Q: The site on this ferric uptake regulation protein from Hyphomicrobiales mixes small nonpolar side chains and exposed backbone with charged glutamates. How does a nanobody cover such a surface while satisfying the polar groups it buries?

The target sequence is: MSMPGTERRADPARPQRGRNRQLVLDALRGAGRPLGAYELLRQLRSEGLRSPLQVYRALDRLIEEGSVHKIESVSAYAVCTGAECGSGGPVVFAICTRCGQAAEARDPGLGQLLGRLARRQGFRLEASTVELSGLCEACAQG

The starting nanobody is: QVQLQESGGGLVQPGGSLRLSCAASGTTSGISFAGWYRQAPGKERELVASIFSAGGTKYAESVEGRFTISRDNVKNTLYLQMNSLKPEDTAMYYCRDLWSGSWGQGTQVTVSS

In silico complex, binder last:
Amino acid sequence: MSMPGTERRADPARPQRGRNRQLVLDALRGAGRPLGAYELLRQLRSEGLRSPLQVYRALDRLIEEGSVHKIESVSAYAVCTGAECGSGGPVVFAICTRCGQAAEARDPGLGQLLGRLARRQGFRLEASTVELSGLCEACAQG
Amino acid sequence: QVQLQESGGGLVQPGGSLRLSCAASGTTSGISFAGWYRQAPGKERELVASIFSAGGTKYAESVEGRFTISRDNVKNTLYLQMNSLKPEDTAMYYCRDLWSGSWGQGTQVTVSS
């Protein structure tokens, strides 16, 4: 009757690309802290994200859109939480090394300073990020 | 400079509830990294609850399970829902923008019969 393994191939990831993007974004929002790619994969396996490649593709799209930031010092990703998401100004992350929570802020004065420094070097600044590592008040207090 | 205004304090019986609000202004970043503190008479100001940019929260052990910090990024407002209030929760309550370090003026919460 039917031949084994003859499922006609629609690219199963293609109609899911917008879905996978939204699943990753929702997981980051729901976590309330930065998540690594493997944490995302583990959380979203039941939703059909089965490979790291699917997670990284979704993250790349979200970063390109300005909806998500990569935090390089901890190899994790956080939703952009300001009214100015995607506007391109510098973002400052304060990351607690004990609990993994992150605080995000923007400072126009810092952006102006970084812009002036780049122009003196002949560098056209397209993005900047500042990462601060330390302890949040809750983790620093006994 | 961030300006913060607390409201919602008052007199309540033990076991009751109150919801504190903290309206923020003067910020382009919003109130995204913030906390509630309290100071009882004769005591040092203590951190009660904090909220981080992505929404994660932390609580003092004395209020965990009874208090909930939250925020509304559209209204730029921080909240503290206080349930199962006890006389030892009596204090002046302050909100703080943890990024700038700015304090509100405080709102009094009194729990007594």
């Amino acid at each position: 009757m039917s031949m084994p393994g003859t499922e006609r191939r629609a690219d199963p990831a293609r109609p899911q690309r917008g879905r996978n993007r939204q699943l990753v974004l929702d997981a980051l929002r729901g976590a309330g802290r930065p998540l690594g790619a493997y944490e995302l994969l583990r959380q979203l396996r039941s939703e059909g994200l089965r490979s790291p490649l699917q997670v990284y593709r979704a993250l790349d799209r979200l970063i390109e859109e300005g909806s998500v930031h990569k935090i390089e010092s901890v190899s994790a990703y956080a939703v952009c939480t300001g009214a100015e998401c995607g506007s391109g100004g510098p973002v400052v992350f304060a990351i607690c090394t004990r609990c993994g929570q992150a605080a995000e802020a923007r400072d126009p004065g810092l952006g102006q300073l970084l812009g002036r420094l780049a122009r003196r070097q002949g560098f056209r600044l397209e993005a900047s990020t500042v990462e601060l590592s330390g302890l949040c008040e809750a983790c620093a207090q006994g | 400079q961030v300006q913060l205004q607390e409201s919602g304090g008052g007199l309540v019986q033990p076991g009751g509830s109150l919801r504190l609000s903290c309206a923020a202004s003067g910020t382009t970043s919003g109130i995204s990294f913030a906390g509630w503190y309290r100071q009882a008479p004769g005591k040092e100001r203590e951190l009660v609850a904090s909220i981080f940019s992505a929404g994660g929260t932390k609580y003092a052990e004395s209020v965990e399970g009874r208090f909930t910090i939250s925020r509304d990024n559209v209204k730029n407002t921080l909240y503290l829902q206080m349930n199962s209030l006890k006389p030892e929760d009596t204090a002046m309550y302050y909100c703080r923008d943890l990024w700038s370090g700015s304090w509100g003026q405080g709102t009094q919460v009194t729990v007594s019969s």

A: It has to match both shape and hydrogen bonding. All structures and outcomes here are computed predictions, not measurements, and real binding may differ. Residues are numbered sequentially along each chain, not by an antibody scheme. Each variant edits the working design, meaning the best binder so far.

Q: What does S53F, in the binder's CDR2 loop, do?

A: S53 lies against target A103 and E104, shares a backbone hydrogen bond with A102, and bonds through its hydroxyl to the E104 backbone. The edit is predicted to weaken binding greatly and is dropped. No reliable binding position emerges, so any reason is an inference: phenylalanine lacks the hydroxyl and may crowd the target's strand.

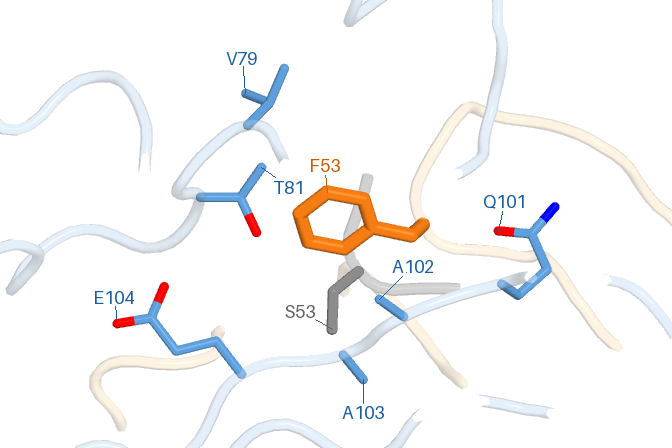
S53F near target A102, A103 and E104, with the old side chain gray, the new one orange and target residues blue. These views use one predicted model apiece and draw its polar contacts as dashes; the discussion ignores those that don't recur across predictions.

Q: What about G56E together with W99F?

A: Binder G56 makes a backbone hydrogen bond with target G32, while W99, in CDR3, rests on target A103 and A105. The modelled interaction gets much weaker, and neither edit stays. The arrangement of the complex becomes uncertain. Losing glycine's flexibility or shrinking the aromatic ring could each be responsible.

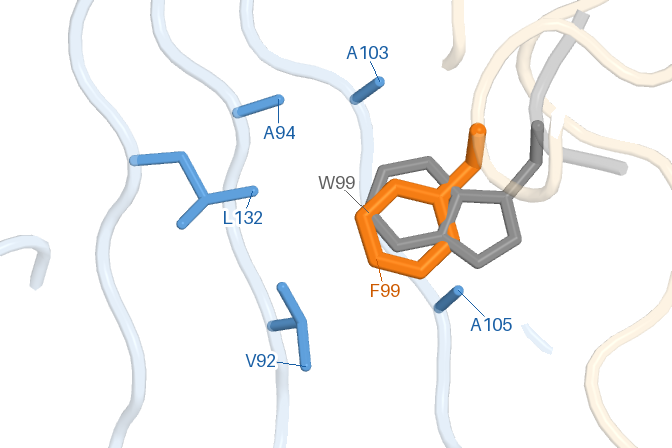
W99F with target V92, A103 and A105.

Q: How does F52M fare?

A: F52, in CDR2, sits against target Q101, A102 and C136. This variant is predicted to bind far more weakly and is set aside. Its contacts cannot be trusted, but methionine is also hydrophobic, which suggests that the ring's flat, rigid shape matters.

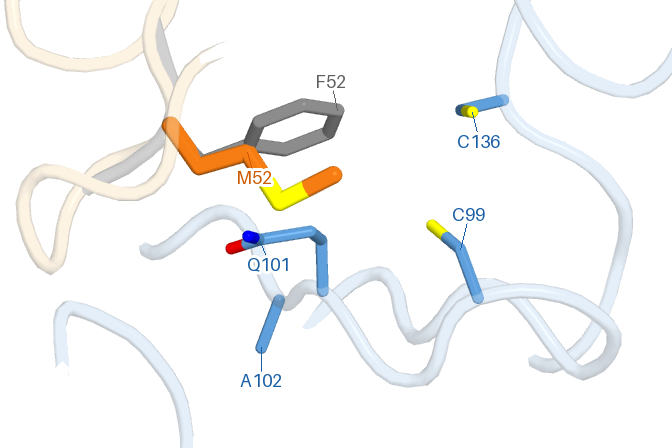
F52M, overlaid on the working design's pose, with target Q101, A102 and C136.

Q: And A54P, in the same loop?

A: A54 touches only G32 on the target. Proline is predicted to weaken binding sharply, so alanine remains. The binder has no dependable placement. Proline restricts the backbone and removes its amide hydrogen, which may distort the loop right beside binder S53.

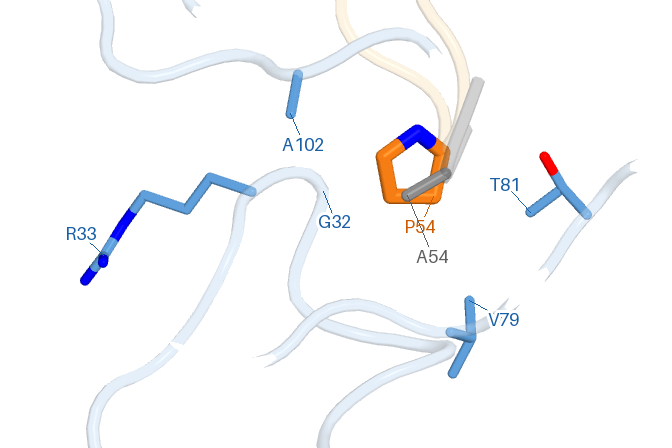
A54P near target G32, R33 and V79.

Q: What happens with G56N?

A: This replaces the glycine that bonds to the backbone of target G32. The modelled interaction gets far weaker, without a well-defined complex, and the edit is discarded. Changing this position is therefore damaging even with binder W99 intact. Perhaps the close approach leaves no room for a side chain, whether asparagine or glutamate.

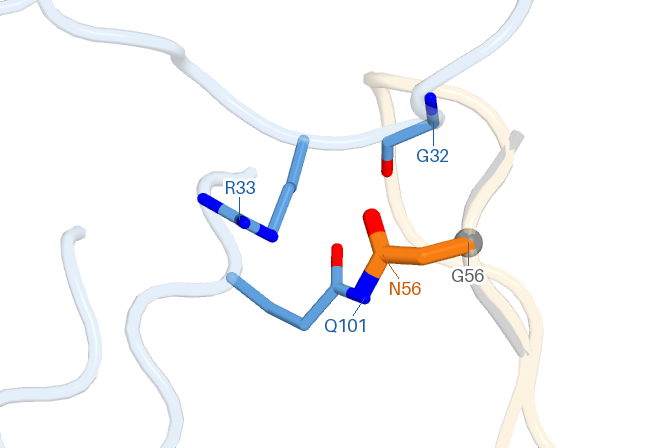
G56N, overlaid on the working design's pose, with target G32, R33 and Q101.

Q: What is the effect of F52S?

A: The ring covering target Q101, A102 and C136 gives way to a small polar group. The variant is predicted to bind much more weakly, so F52 stays. Where the binder would sit is unclear, but serine probably leaves that patch uncovered.

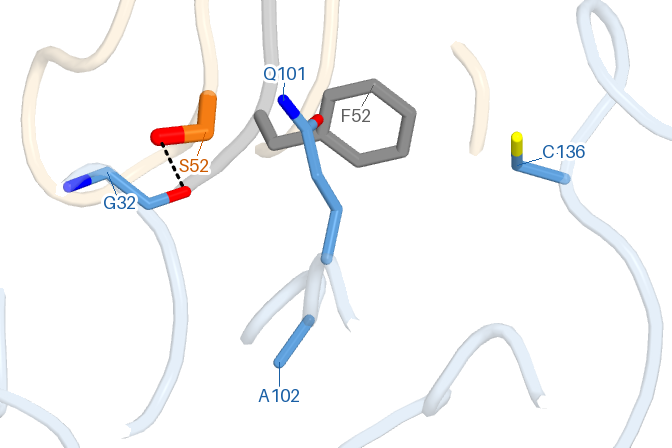
F52S beside target Q101, A102 and C136.

Q: Suppose S53A is combined with L98N?

A: Binder S53 bonds to the backbone of target A102 and E104, whereas L98, in CDR3, has no lasting target contact. The pair is predicted to weaken binding greatly and is not kept. No convincing complex forms. Alanine adds no bulk, so the missing hydroxyl is a plausible cause, although L98N may contribute.

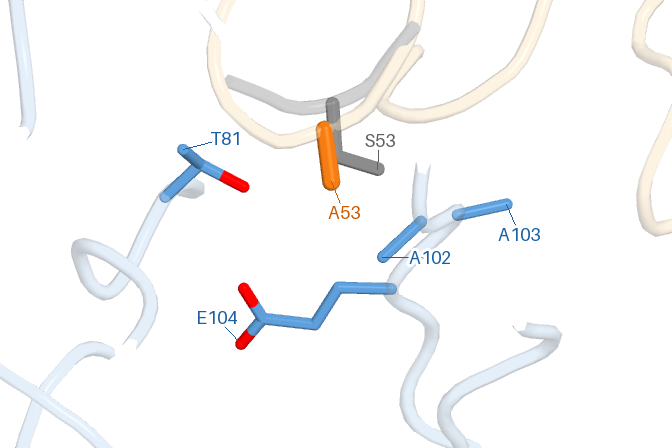
S53A with target A102, A103 and E104.

Q: Over in CDR1, what does T28K do?

A: T28 makes no consistent contact with the target. Predicted binding is essentially unchanged, and threonine stays. The lysine does reach target E84, but an exposed meeting of opposite charges may gain little when water already satisfies both.

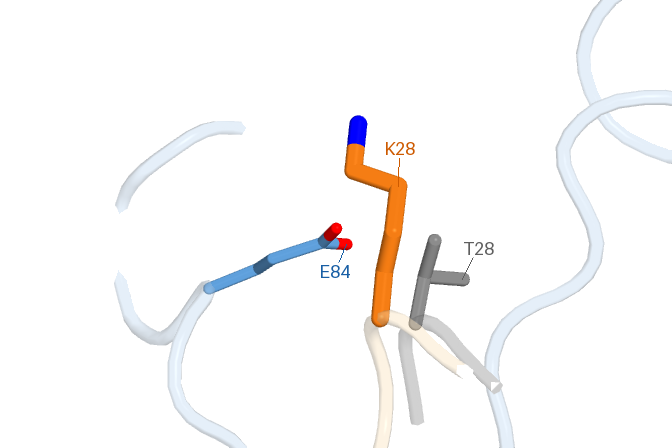
T28K with target E84.

Q: How about F52V with G55Y?

A: Binder F52 lies on target Q101, A102 and C136, and G55 just grazes target G32. The modelled interaction gets much weaker, and both edits are dropped. The binder cannot be placed with confidence. Valine may cover too little, tyrosine may strain the CDR2 turn, or both.

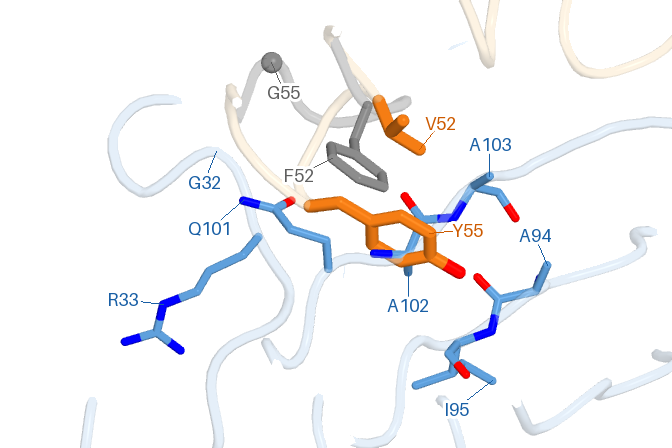
F52V and G55Y, overlaid on the working design's pose, near target G32, R33, Q101 and A102.

Q: What comes of S53R?

A: The serine sits beside acidic target E104 and bonds to its backbone. With arginine, the nanobody is predicted to bind far more weakly, so the edit is rejected. There is no trustworthy geometry to inspect. Any charge attraction is probably outweighed by the added bulk and the loss of a short hydrogen bond.

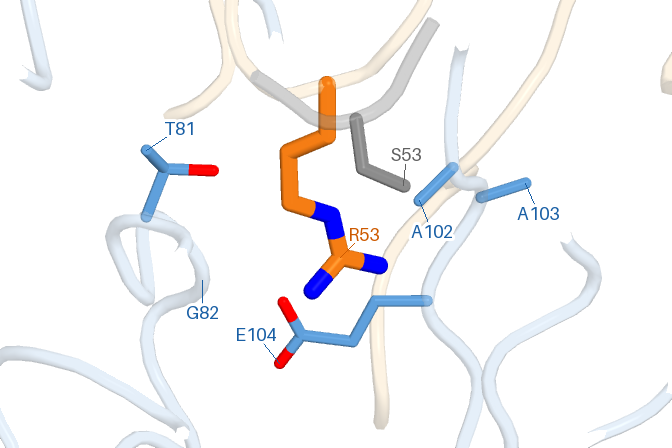
S53R near target T81, A103 and E104.

Q: And S53K?

A: This replaces the same serine along target A102, A103 and E104. Lysine is predicted to weaken binding severely, and serine is retained. The complex is again poorly defined. All the replacements tried here are consistent with a need for a small hydroxyl next to the target's backbone.

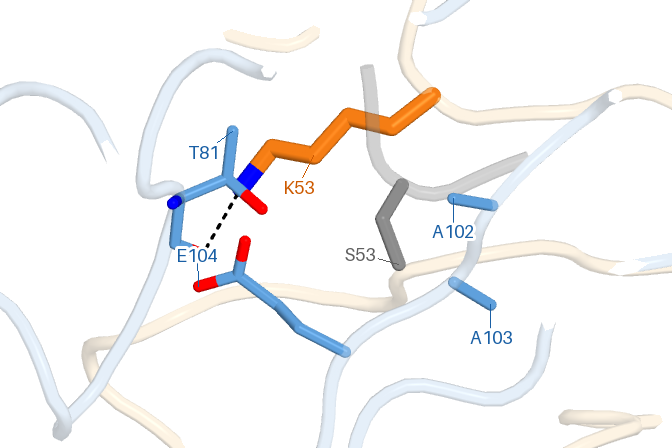
S53K beside target A102, A103 and E104.

Q: What does S32R do in the binder's CDR1?

A: S32 only brushes target E104. The modelled interaction holds about level, and the edit is not carried forward. Arginine leans on target T81 and hydrogen bonds to its backbone, but the cost of fixing a long, flexible side chain may cancel that gain.

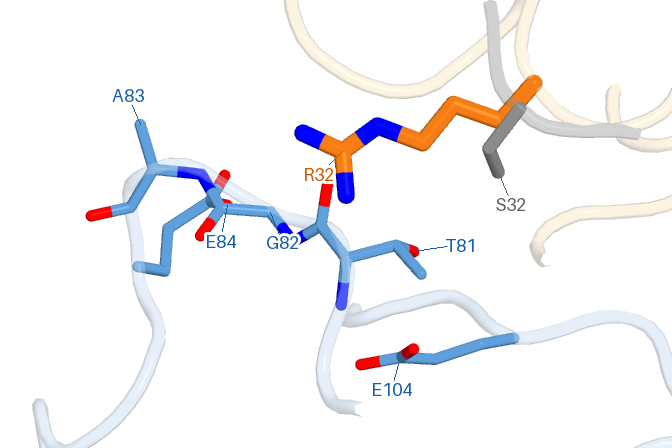
S32R with target T81, G82 and E104.

Q: How does G55T turn out?

A: G55 has only a glancing contact with target G32. The variant is predicted to bind much more weakly, so glycine stays. No dependable complex emerges, and the old contact is too faint to explain the loss. The turn may need a backbone shape that glycine adopts easily, which would also fit the variant containing G55Y.

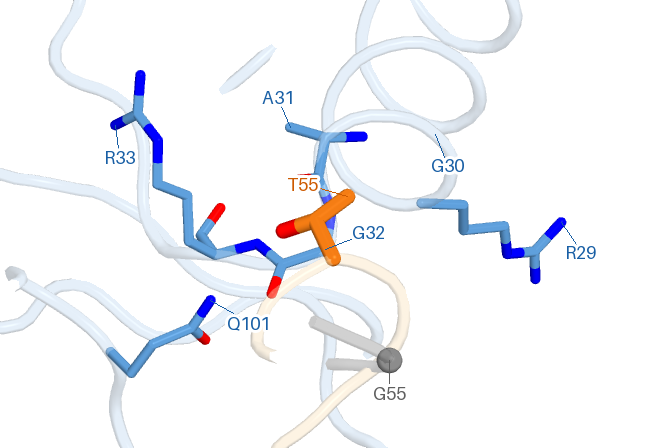
G55T, overlaid on the working design's pose, near target A31, G32 and R33.

Q: What about A54L?

A: The binder's alanine reaches just target G32. Leucine is predicted to strengthen binding, and this variant becomes the working design. It keeps that contact and extends to target R33, P34, A78 and V79. It probably fills space that alanine leaves empty, burying nonpolar surface without proline's constraint on the backbone.

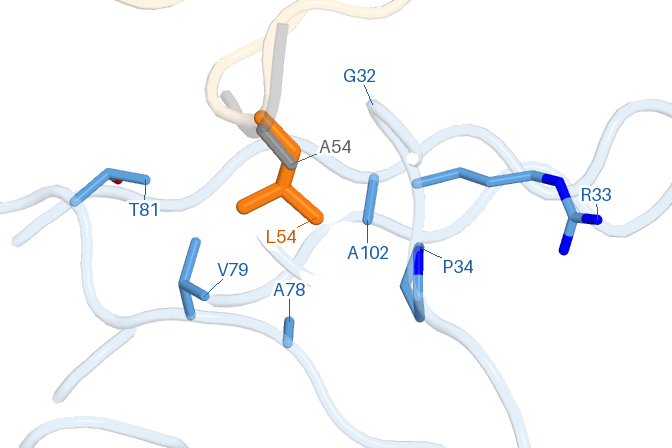
A54L among target G32, R33, P34, A78 and V79.

Q: On that background, what does T28D do?

A: Binder T28 still has no regular partner on the target. Predicted binding stays about the same, and the edit is left out. Aspartate finds no partner either. Since neither charge makes a clear difference, this position probably lies outside the main interface.

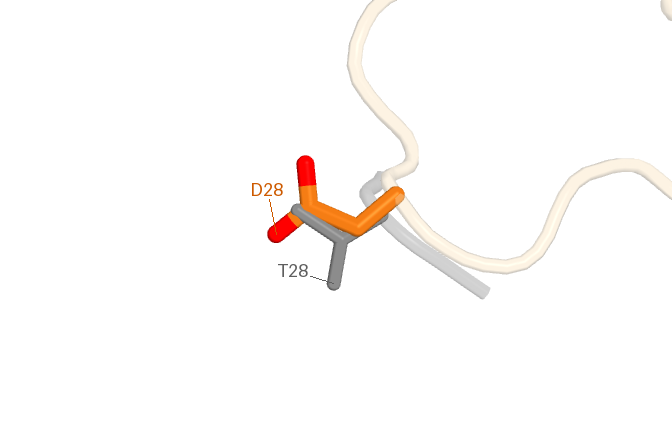
T28D, with no target residue close enough to be drawn.

Q: And L98T, in CDR3?

A: In the working design, L98 lightly skims target E137. The modelled interaction is little changed, so leucine remains. Threonine has no persistent target contact, suggesting that the faint touch contributes little. That makes S53A the likelier cause of the earlier loss with L98N, though asparagine could behave differently.

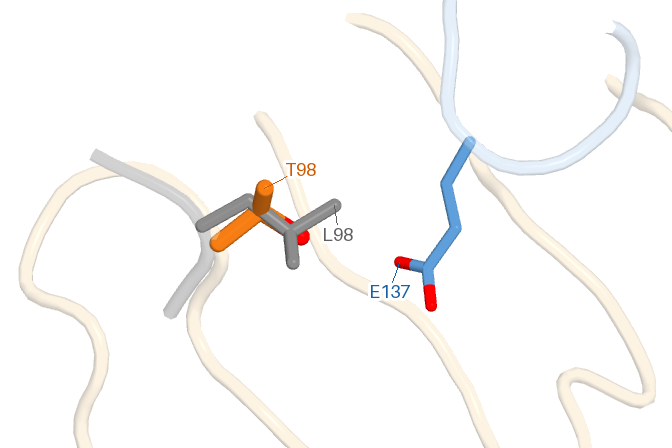
L98T with target E137.

Q: What happens with F33L?

A: F33, in CDR1, rests on target A103. The variant is predicted to bind more weakly, and phenylalanine is kept. Leucine still touches A103, and binder S32 and S53 even gain hydrogen bonds to the backbone of target E104 and A102, respectively. The contacts do not explain the loss. The ring may cover the surface better or support the neighboring loops.

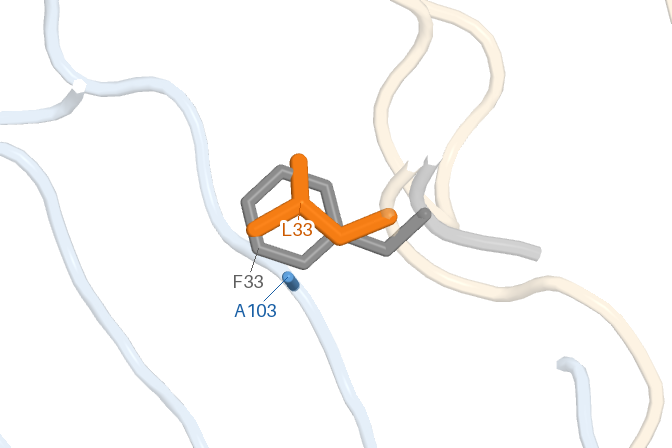
F33L beside target A103.

Q: What do I31V and L54Y do together?

A: I31, in CDR1, has no stable target contact, while L54 lies against target G32, R33, P34, A78 and V79. The variant is predicted to bind more tightly, and both edits enter the working design.

Y54 keeps target G32, P34 and A78, gives up R33 and V79, and reaches T81, A102 and E104, hydrogen bonding to E104. Binder S53 stops packing against E104 but recovers the backbone bond to A102 seen in the starting design. Tyrosine plausibly suits this mixed patch because its ring covers nonpolar surface while its hydroxyl meets the glutamate. No variant separates its effect from that of I31V, however.

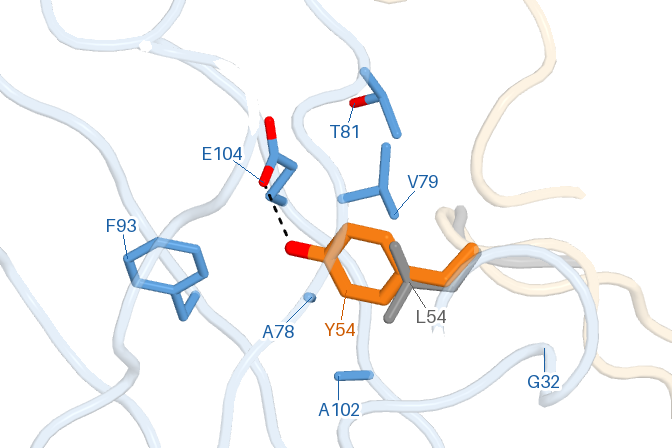
L54Y among target G32, A78, T81, A102 and E104.

Q: Which design comes out best overall?

A: The one carrying I31V and A54Y relative to the start. It is predicted to bind much more tightly than the starting nanobody, with moderate confidence in the modelled interface.

Its sequence is: QVQLQESGGGLVQPGGSLRLSCAASGTTSGVSFAGWYRQAPGKERELVASIFSYGGTKYAESVEGRFTISRDNVKNTLYLQMNSLKPEDTAMYYCRDLWSGSWGQGTQVTVSS

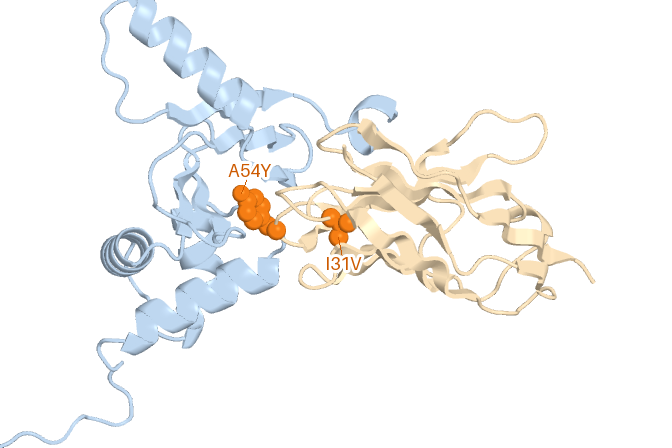
The whole final complex, with the target pale blue, the binder pale orange and the side chains changed by I31V and A54Y as orange spheres.

Q: So what does this target want from a binder?

A: The predictions favor a CDR2 that fits closely against the target's strand from Q101 to E104 and its loop at G32. In the binder, that means an aromatic ring at 52, serine's small hydroxyl at 53, and glycines at 55 and 56. Position 54 offers room to grow: leucine improves on alanine, and tyrosine, which can both pack and hydrogen bond, does better still alongside V31.

Around this core, binder F33 is preferred over leucine on target A103, and W99 covers target V92 and A103 to A105, though it is never edited alone. Binder Y37, L47 and K58 together meet target E137, A138 and C99, but their importance is untested.

The predictions argue against replacing binder F52, S53 or either glycine, and against proline at 54. They also give little reason to add peripheral charges at binder positions 28 or 32, where even new contacts leave expected binding about the same.